# Tuning a minibinder against a hemerythrin domain protein

The target is a hemerythrin domain-containing protein from Sphingomonas sp., and the sequence used here may be just one domain of it. The binding site is mostly helical and mixes aromatic and small side chains with polar and charged ones. A 63-residue minibinder faces it with its first and third helices.

Target sequence: MTPLVSDETRLRARENARTQALPNRVVQLIIDDHNRIERAFEAVRSASTAESQRGAELELANLLNGHAAAEETVIYPELVDNSQHGAAFMGYEEQAATKVQLALLSKLEPLTQDYLDKLEHIRGAVTHHMYQEENSWLVTLERGLLSDDRVRVRARYKEEMRRFAAPAAENERGEDERSVMSWGGAWSDALTG

Starting binder: MISRAEYLRRASAVIDELIERAKRGTLDDDSFDEIVKRHIPDIDPFTLAVLDIFVRQIARRRR

In silico complex, binder last:
Amino acid sequence: MTPLVSDETRLRARENARTQALPNRVVQLIIDDHNRIERAFEAVRSASTAESQRGAELELANLLNGHAAAEETVIYPELVDNSQHGAAFMGYEEQAATKVQLALLSKLEPLTQDYLDKLEHIRGAVTHHMYQEENSWLVTLERGLLSDDRVRVRARYKEEMRRFAAPAAENERGEDERSVMSWGGAWSDALTG
Amino acid sequence: MISRAEYLRRASAVIDELIERAKRGTLDDDSFDEIVKRHIPDIDPFTLAVLDIFVRQIARRRR
């Protein structure tokens, strides 16, 4: 059993990662996305109607899927190149599990206790995943990157995030063998029907 | 049952070998299974499926 990490410890790790930021650090962009994800979880939790909770749930799922795709496409391969293989795989596995759990959440009735319990379970797992990245994995990665590589990685991360925000982007330049590995997108589409 | 730290160590070892083989074009289904079994003999099916996809993605990706 892994000991629970307190909110204080987690937020301190985020602030430490943020304060070491240089201009154009990808870590800053990732932390910004993690903050958006946290707000998206709160929006789902605080929704007062079934319709608004489903709407917030869709926004959360889209945000998590886009963030995960950008990390899996850009960040985790860099972790591998920096000899952080276990972290890369753990991150990938945790995101795959989250995508499955989001699909299960979509089958539960909004506003019920079962829905809220599943939502909190997902939030806890995602929060721990973000902590692992902010506390160690990303800071270690950034220290291992050369200056030109830091610029390239940041730019690539931004581009991948943009692809999930633009409905047509998948058909032009992002399509390749990596699309087979976008489980969340395919699973999300299949399970939301 | 192994700890998360031990899981990470084993995952790191198997991933290093798998990616190296995949990049050289010497990884197939049989050698993939053999390498994984050597490092994580009790790997659960979900984790195994994710590992397969992850390794293929890493080996084929442009950075």

All structures and changes in binding described here are computed, and none has been checked by experiment. Each candidate adds one mutation to the best design so far and is compared with that design.

## Aspartate in place of Arg61

Our calculations indicate that aspartate in place of the binder's Arg61 disfavors complex formation. The arginine, on helix 3, only grazes the target's Pro77. The variant has no reliably modelled pose, so contacts cannot explain the result. The starting design stays.

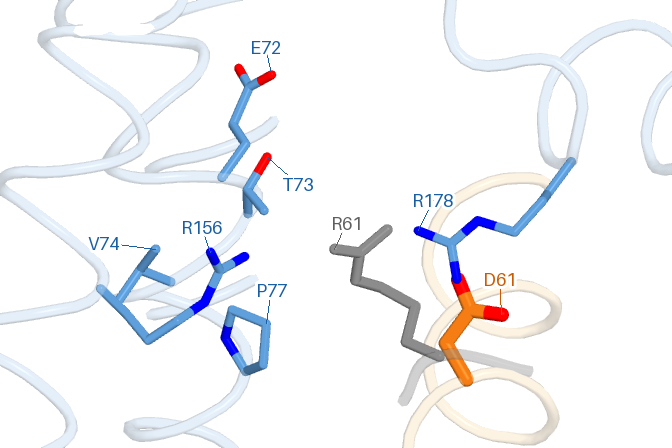
Aspartate in place of Arg61 near the target's Glu72, Pro77 and Arg156, with the old side chain gray, the new one orange and target residues blue. The close-ups each come from a single predicted structure, whose polar contacts are dashed; the discussion ignores those that don't recur across predictions.

## Methionine in place of Leu51

If the binder takes on methionine in place of Leu51, its engagement with the target is predicted to improve. Both side chains rest against the target's Phe89, but flexible methionine may fit the ring more comfortably. Elsewhere, binder Phe46 gains contact with target Trp187, while binder Val50 leaves Phe89. Met51 is carried forward.

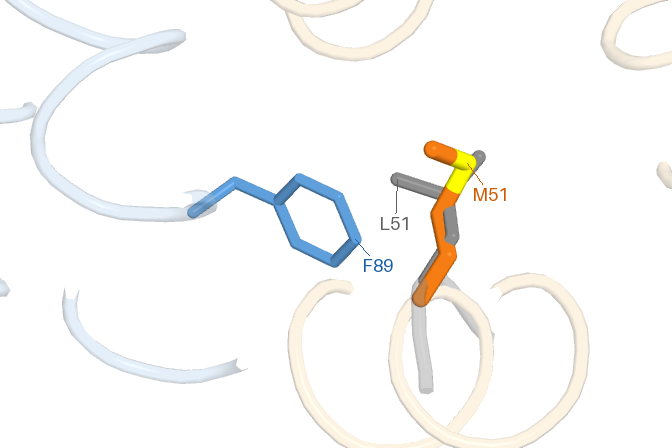
Methionine in place of Leu51, beside the target's Phe89.

## Valine in place of Ile15

If we introduce valine in place of the binder's Ile15, we expect much looser binding. The isoleucine, on helix 1, lies against the target's His85 and Phe89, whereas the variant yields no dependable pose. Valine is only one carbon smaller, which suggests that this spot must be filled closely. Ile15 stays.

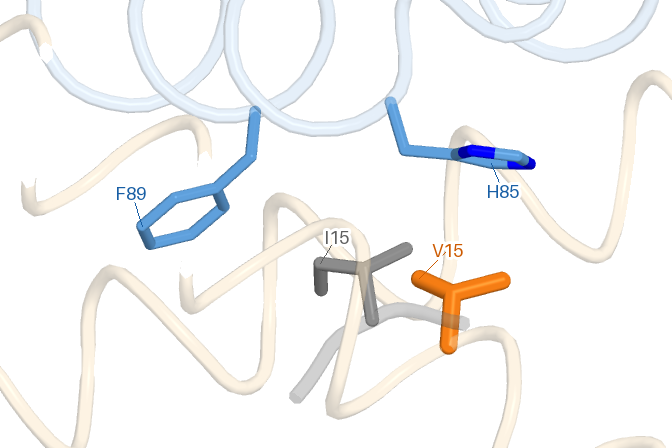
Valine in place of Ile15, laid onto the earlier design's pose, with the target's His85 and Phe89.

## Valine in place of Ser12

Valine in place of the binder's Ser12 is a predicted step back. Serine hydrogen-bonds to the backbone of target Gly86, which valine merely brushes. Binder Phe54 gains target Val80, but binder Arg4, Leu8 and Val50 each lose a contact. A branched side chain may hold the helices apart here, and the mutation is dropped.

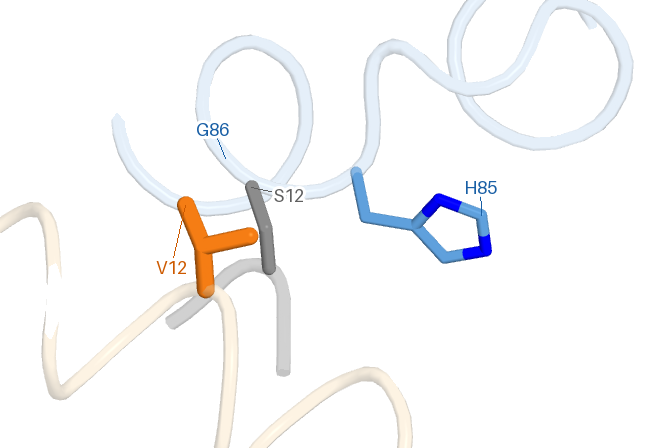
Valine in place of Ser12, facing the target's His85 and Gly86.

## Isoleucine in place of Phe54

With isoleucine in place of the binder's Phe54, modelled binding is worse. The ring on helix 3 spans the target's Ala88, Phe89 and Tyr92, while isoleucine reaches only the last two. Binder Arg4 and Leu8 also lose contacts. The broad aromatic face probably covers this patch better, and Phe54 stays.

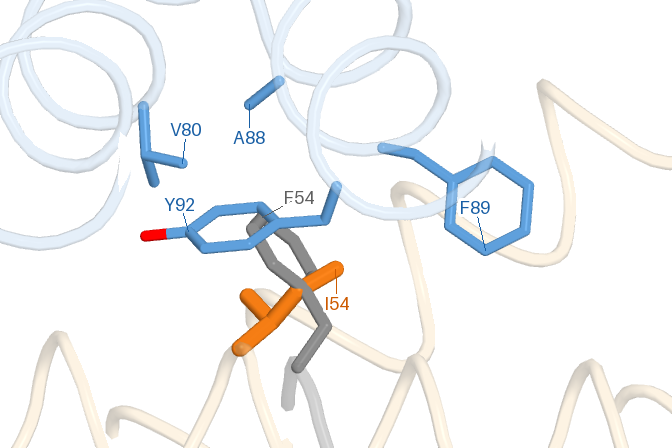
Isoleucine in place of Phe54, among the target's Val80, Ala88, Phe89 and Tyr92.

## Glycine in place of Ser12

The candidate with glycine in place of the binder's Ser12 is predicted to bind more strongly than the best design so far. It gives up the hydrogen bond to target Gly86 and only lightly touches that residue and His85. The contact between binder Phe46 and target Trp187 also goes. Taken with the valine result, this suggests that room for close approach matters more than the hydrogen bond. Gly12 is kept.

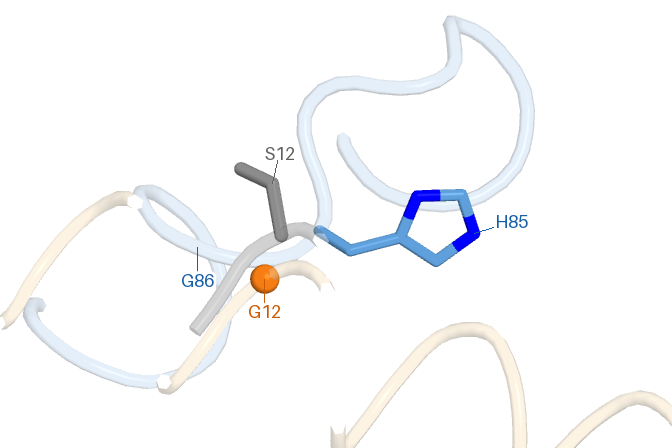
Glycine in place of Ser12, opposite the target's His85 and Gly86.

## Glutamate in place of Asp16

Our calculations indicate that glutamate in place of the binder's Asp16 favors complex formation. Both acids lean on the target's His85, and the longer one may reach it more easily. The pose also shifts, costing binder Ile53 its contact with target Trp183 and binder Gln57 its hydrogen bond to the target's Glu72 backbone, so the cause is uncertain. Glu16 is carried forward.

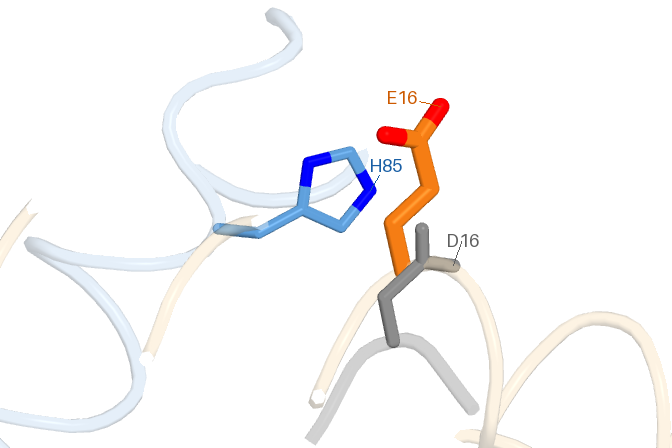
Glutamate in place of Asp16, next to the target's His85.

## Glutamate in place of Ile53

If the binder takes on glutamate in place of Ile53, its predicted engagement is impaired. Isoleucine sits against the target's Ala190, whereas glutamate just skims target Tyr92. A charge is probably a poor substitute on this largely nonpolar edge of the site. Ile53 stays.

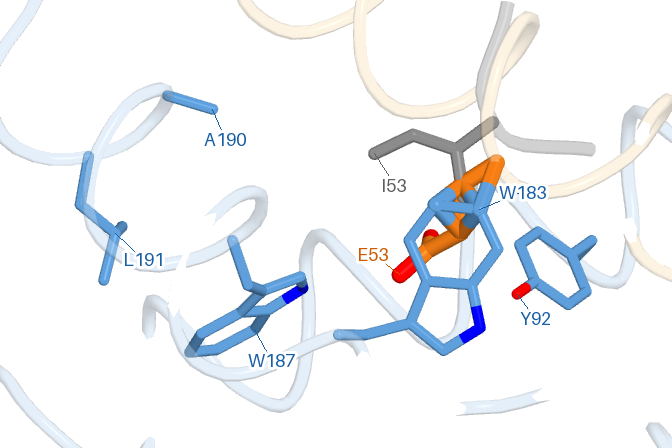
Glutamate in place of Ile53, near the target's Tyr92, Trp183, Trp187 and Ala190.

## Glutamate in place of Arg4

If we introduce glutamate in place of the binder's Arg4, we expect tighter binding. Arginine touches the target's Met90, forms a salt bridge with Glu94 and hydrogen-bonds to Gln132. Glutamate gives up the salt bridge but keeps the other two partners, adding contact with target Thr2 and a hydrogen bond to target His128. These new interactions plausibly outweigh the lost ion pair. Glu4 is kept.

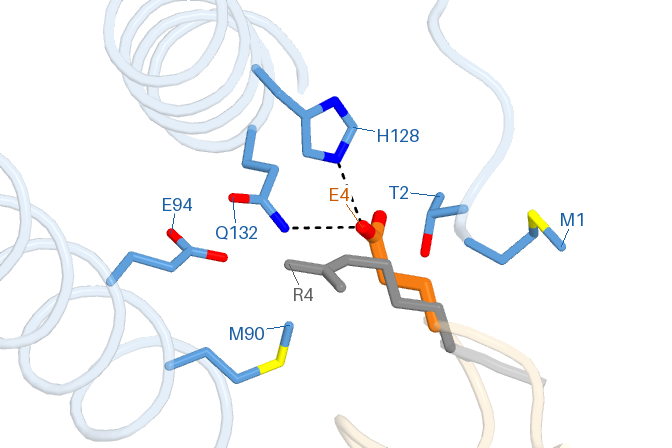
Glutamate in place of Arg4, with the target's Thr2, Met90, Glu94, His128 and Gln132.

## Glutamine in place of Glu16

Glutamine in place of the binder's Glu16 brings essentially no predicted change. It meets the target's His85 as glutamate does, so the negative charge appears dispensable. A close approach of like charges, binder Arg61 and target Arg156, disappears without evident benefit. Glu16 stays.

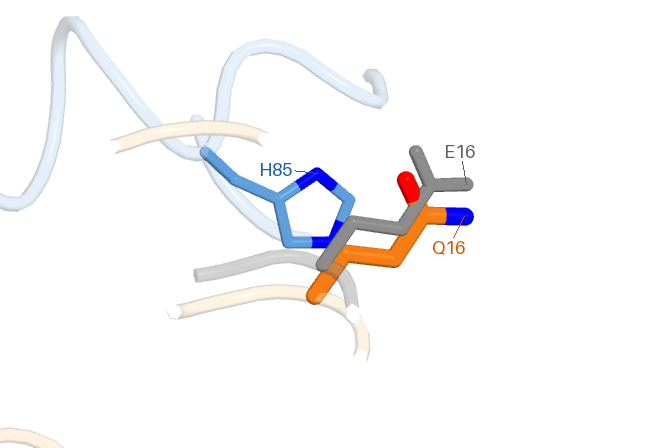
Glutamine in place of Glu16, beside the target's His85.

## Tyrosine in place of Phe54

With tyrosine in place of the binder's Phe54, computed binding is worse. The binder adopts a different pose, in which the ring leaves the target's Ala88, Phe89 and Tyr92 for Val100 and Gln101. The original patch may have no room or partner for the added hydroxyl. The mutation is set aside.

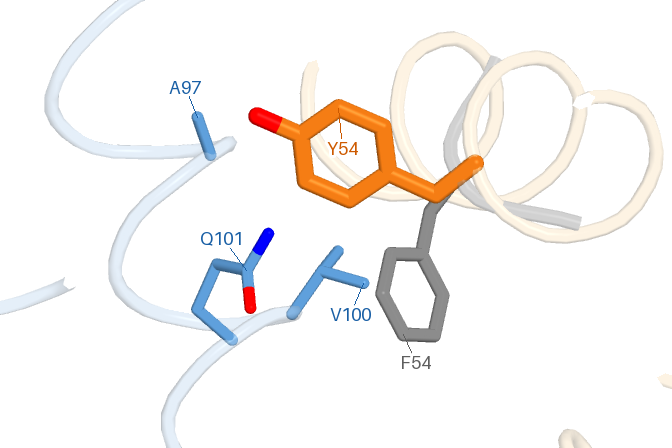
Tyrosine in place of Phe54, with the old binder laid onto the new pose, near the target's Ala97, Val100 and Gln101.

## Tyrosine in place of Glu16

The candidate with tyrosine in place of the binder's Glu16 is predicted to bind about as strongly as the best design so far. Contact with target His85 persists, and binder Arg61 again moves away from target Arg156. Three side chains longer than aspartate now perform alike, hinting that reach counts for more than chemistry here. Glu16 remains.

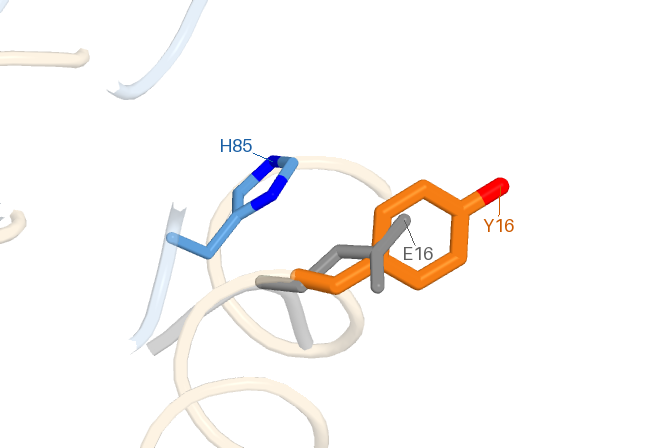
Tyrosine in place of Glu16, against the target's His85.

## Isoleucine in place of Gln57

Our calculations indicate that isoleucine in place of the binder's Gln57 is about neutral. Glutamine hydrogen-bonds to the target's Tyr92 and Glu72 backbone, while isoleucine has only glancing contact with Tyr92. Binder Glu4 also loses target Met90. The hydrogen bonds may do little more than replace bonds to water. Gln57 stays.

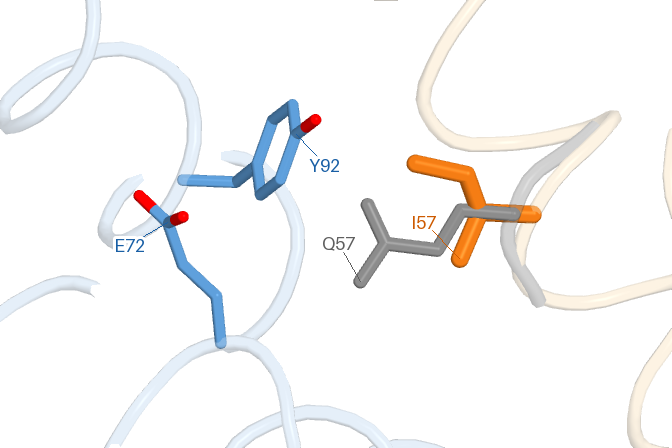
Isoleucine in place of Gln57, with the target's Glu72 and Tyr92.

## Lysine in place of Asp52

If the binder takes on lysine in place of Asp52, its predicted engagement is preserved. Neither side chain makes lasting contact with the target, which probably explains why reversing the charge matters so little. Binder Arg61 once more parts from target Arg156. The mutation is not kept.

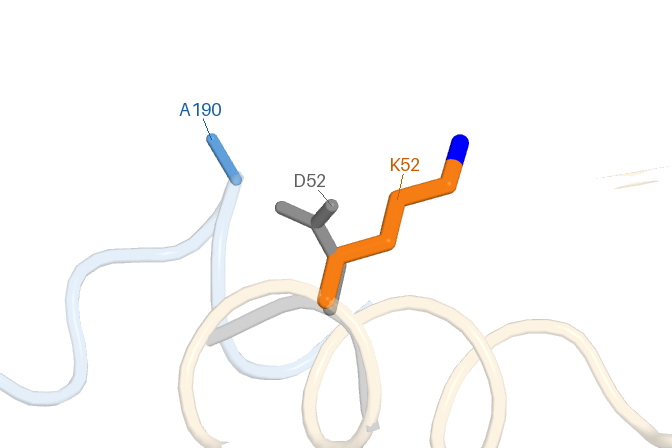
Lysine in place of Asp52, shown with the target's Ala190.

## Phenylalanine in place of Ile15

If we introduce phenylalanine in place of the binder's Ile15, we expect far looser binding. The ring keeps the target's His85 and Phe89 and adds Tyr92, and binder Ala11 gains Phe89. However, binder Leu8 loses target Ala87, binder Val50 loses target Ala96, and binder Gln57 loses its hydrogen bond to Tyr92. With valine apparently too small, phenylalanine looks too bulky. Ile15 stays.

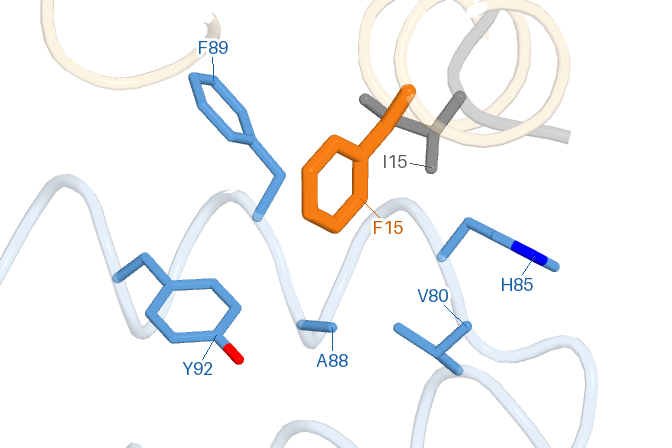
Phenylalanine in place of Ile15, among the target's His85, Phe89 and Tyr92.

## Proline in place of Ile53

Proline in place of the binder's Ile53 is a large predicted setback. Isoleucine now lightly touches the target's Tyr92 and Trp183, while proline holds no contact. The pose shifts and helix 1 gains contacts, but binder Val50 loses target Tyr92 and Glu93, and binder Phe54 loses target Phe89. Proline cannot donate a backbone hydrogen bond and probably distorts helix 3. It is dropped.

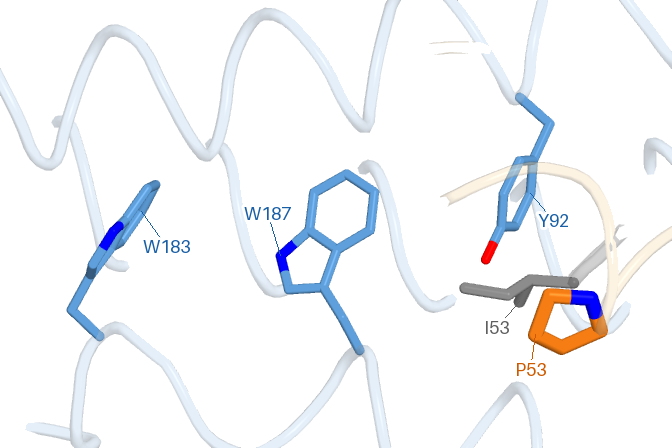
Proline in place of Ile53, near the target's Tyr92, Trp183 and Trp187.

## What this target wants from a binder

The best design overall carries Glu4, Gly12, Glu16 and Met51. It is predicted to bind far better than the starting design, with a confidently modelled interface.

Final binder: MISEAEYLRRAGAVIEELIERAKRGTLDDDSFDEIVKRHIPDIDPFTLAVMDIFVRQIARRRR

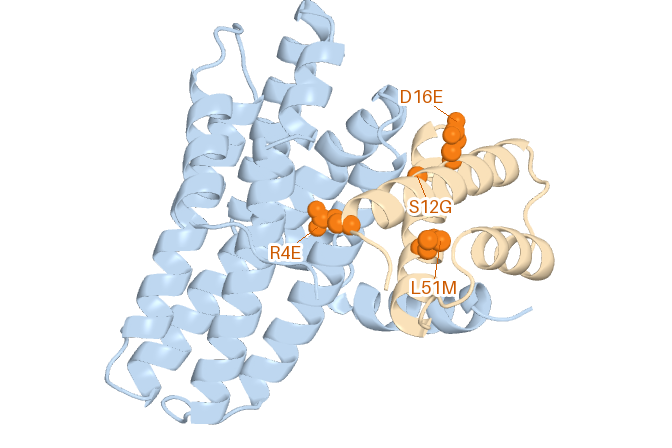
The whole final complex, with the target pale blue, the binder pale orange and side chains that differ from the start as orange spheres.

The predictions favor a closely fitted nonpolar core around the target's Phe89 and Tyr92, with isoleucine at binder position 15, methionine at 51 and phenylalanine at 54. Binder Tyr7, Leu8, Phe46, Thr47, Val50 and Ile58 extend the interface, although no candidate tests them.

Around that core, the predictions favor glycine at binder position 12, opposite target Gly86, and a side chain longer than aspartate at 16, against target His85. At position 4 they favor glutamate, which reaches the target's His128 and Gln132. Binder positions 52 and 57 tolerate the mutations tried.

They disfavor shrinking or enlarging the binder's Ile15, placing valine at 12, trading Phe54 for isoleucine or tyrosine, putting an acid at 53 or 61, and interrupting helix 3 with proline.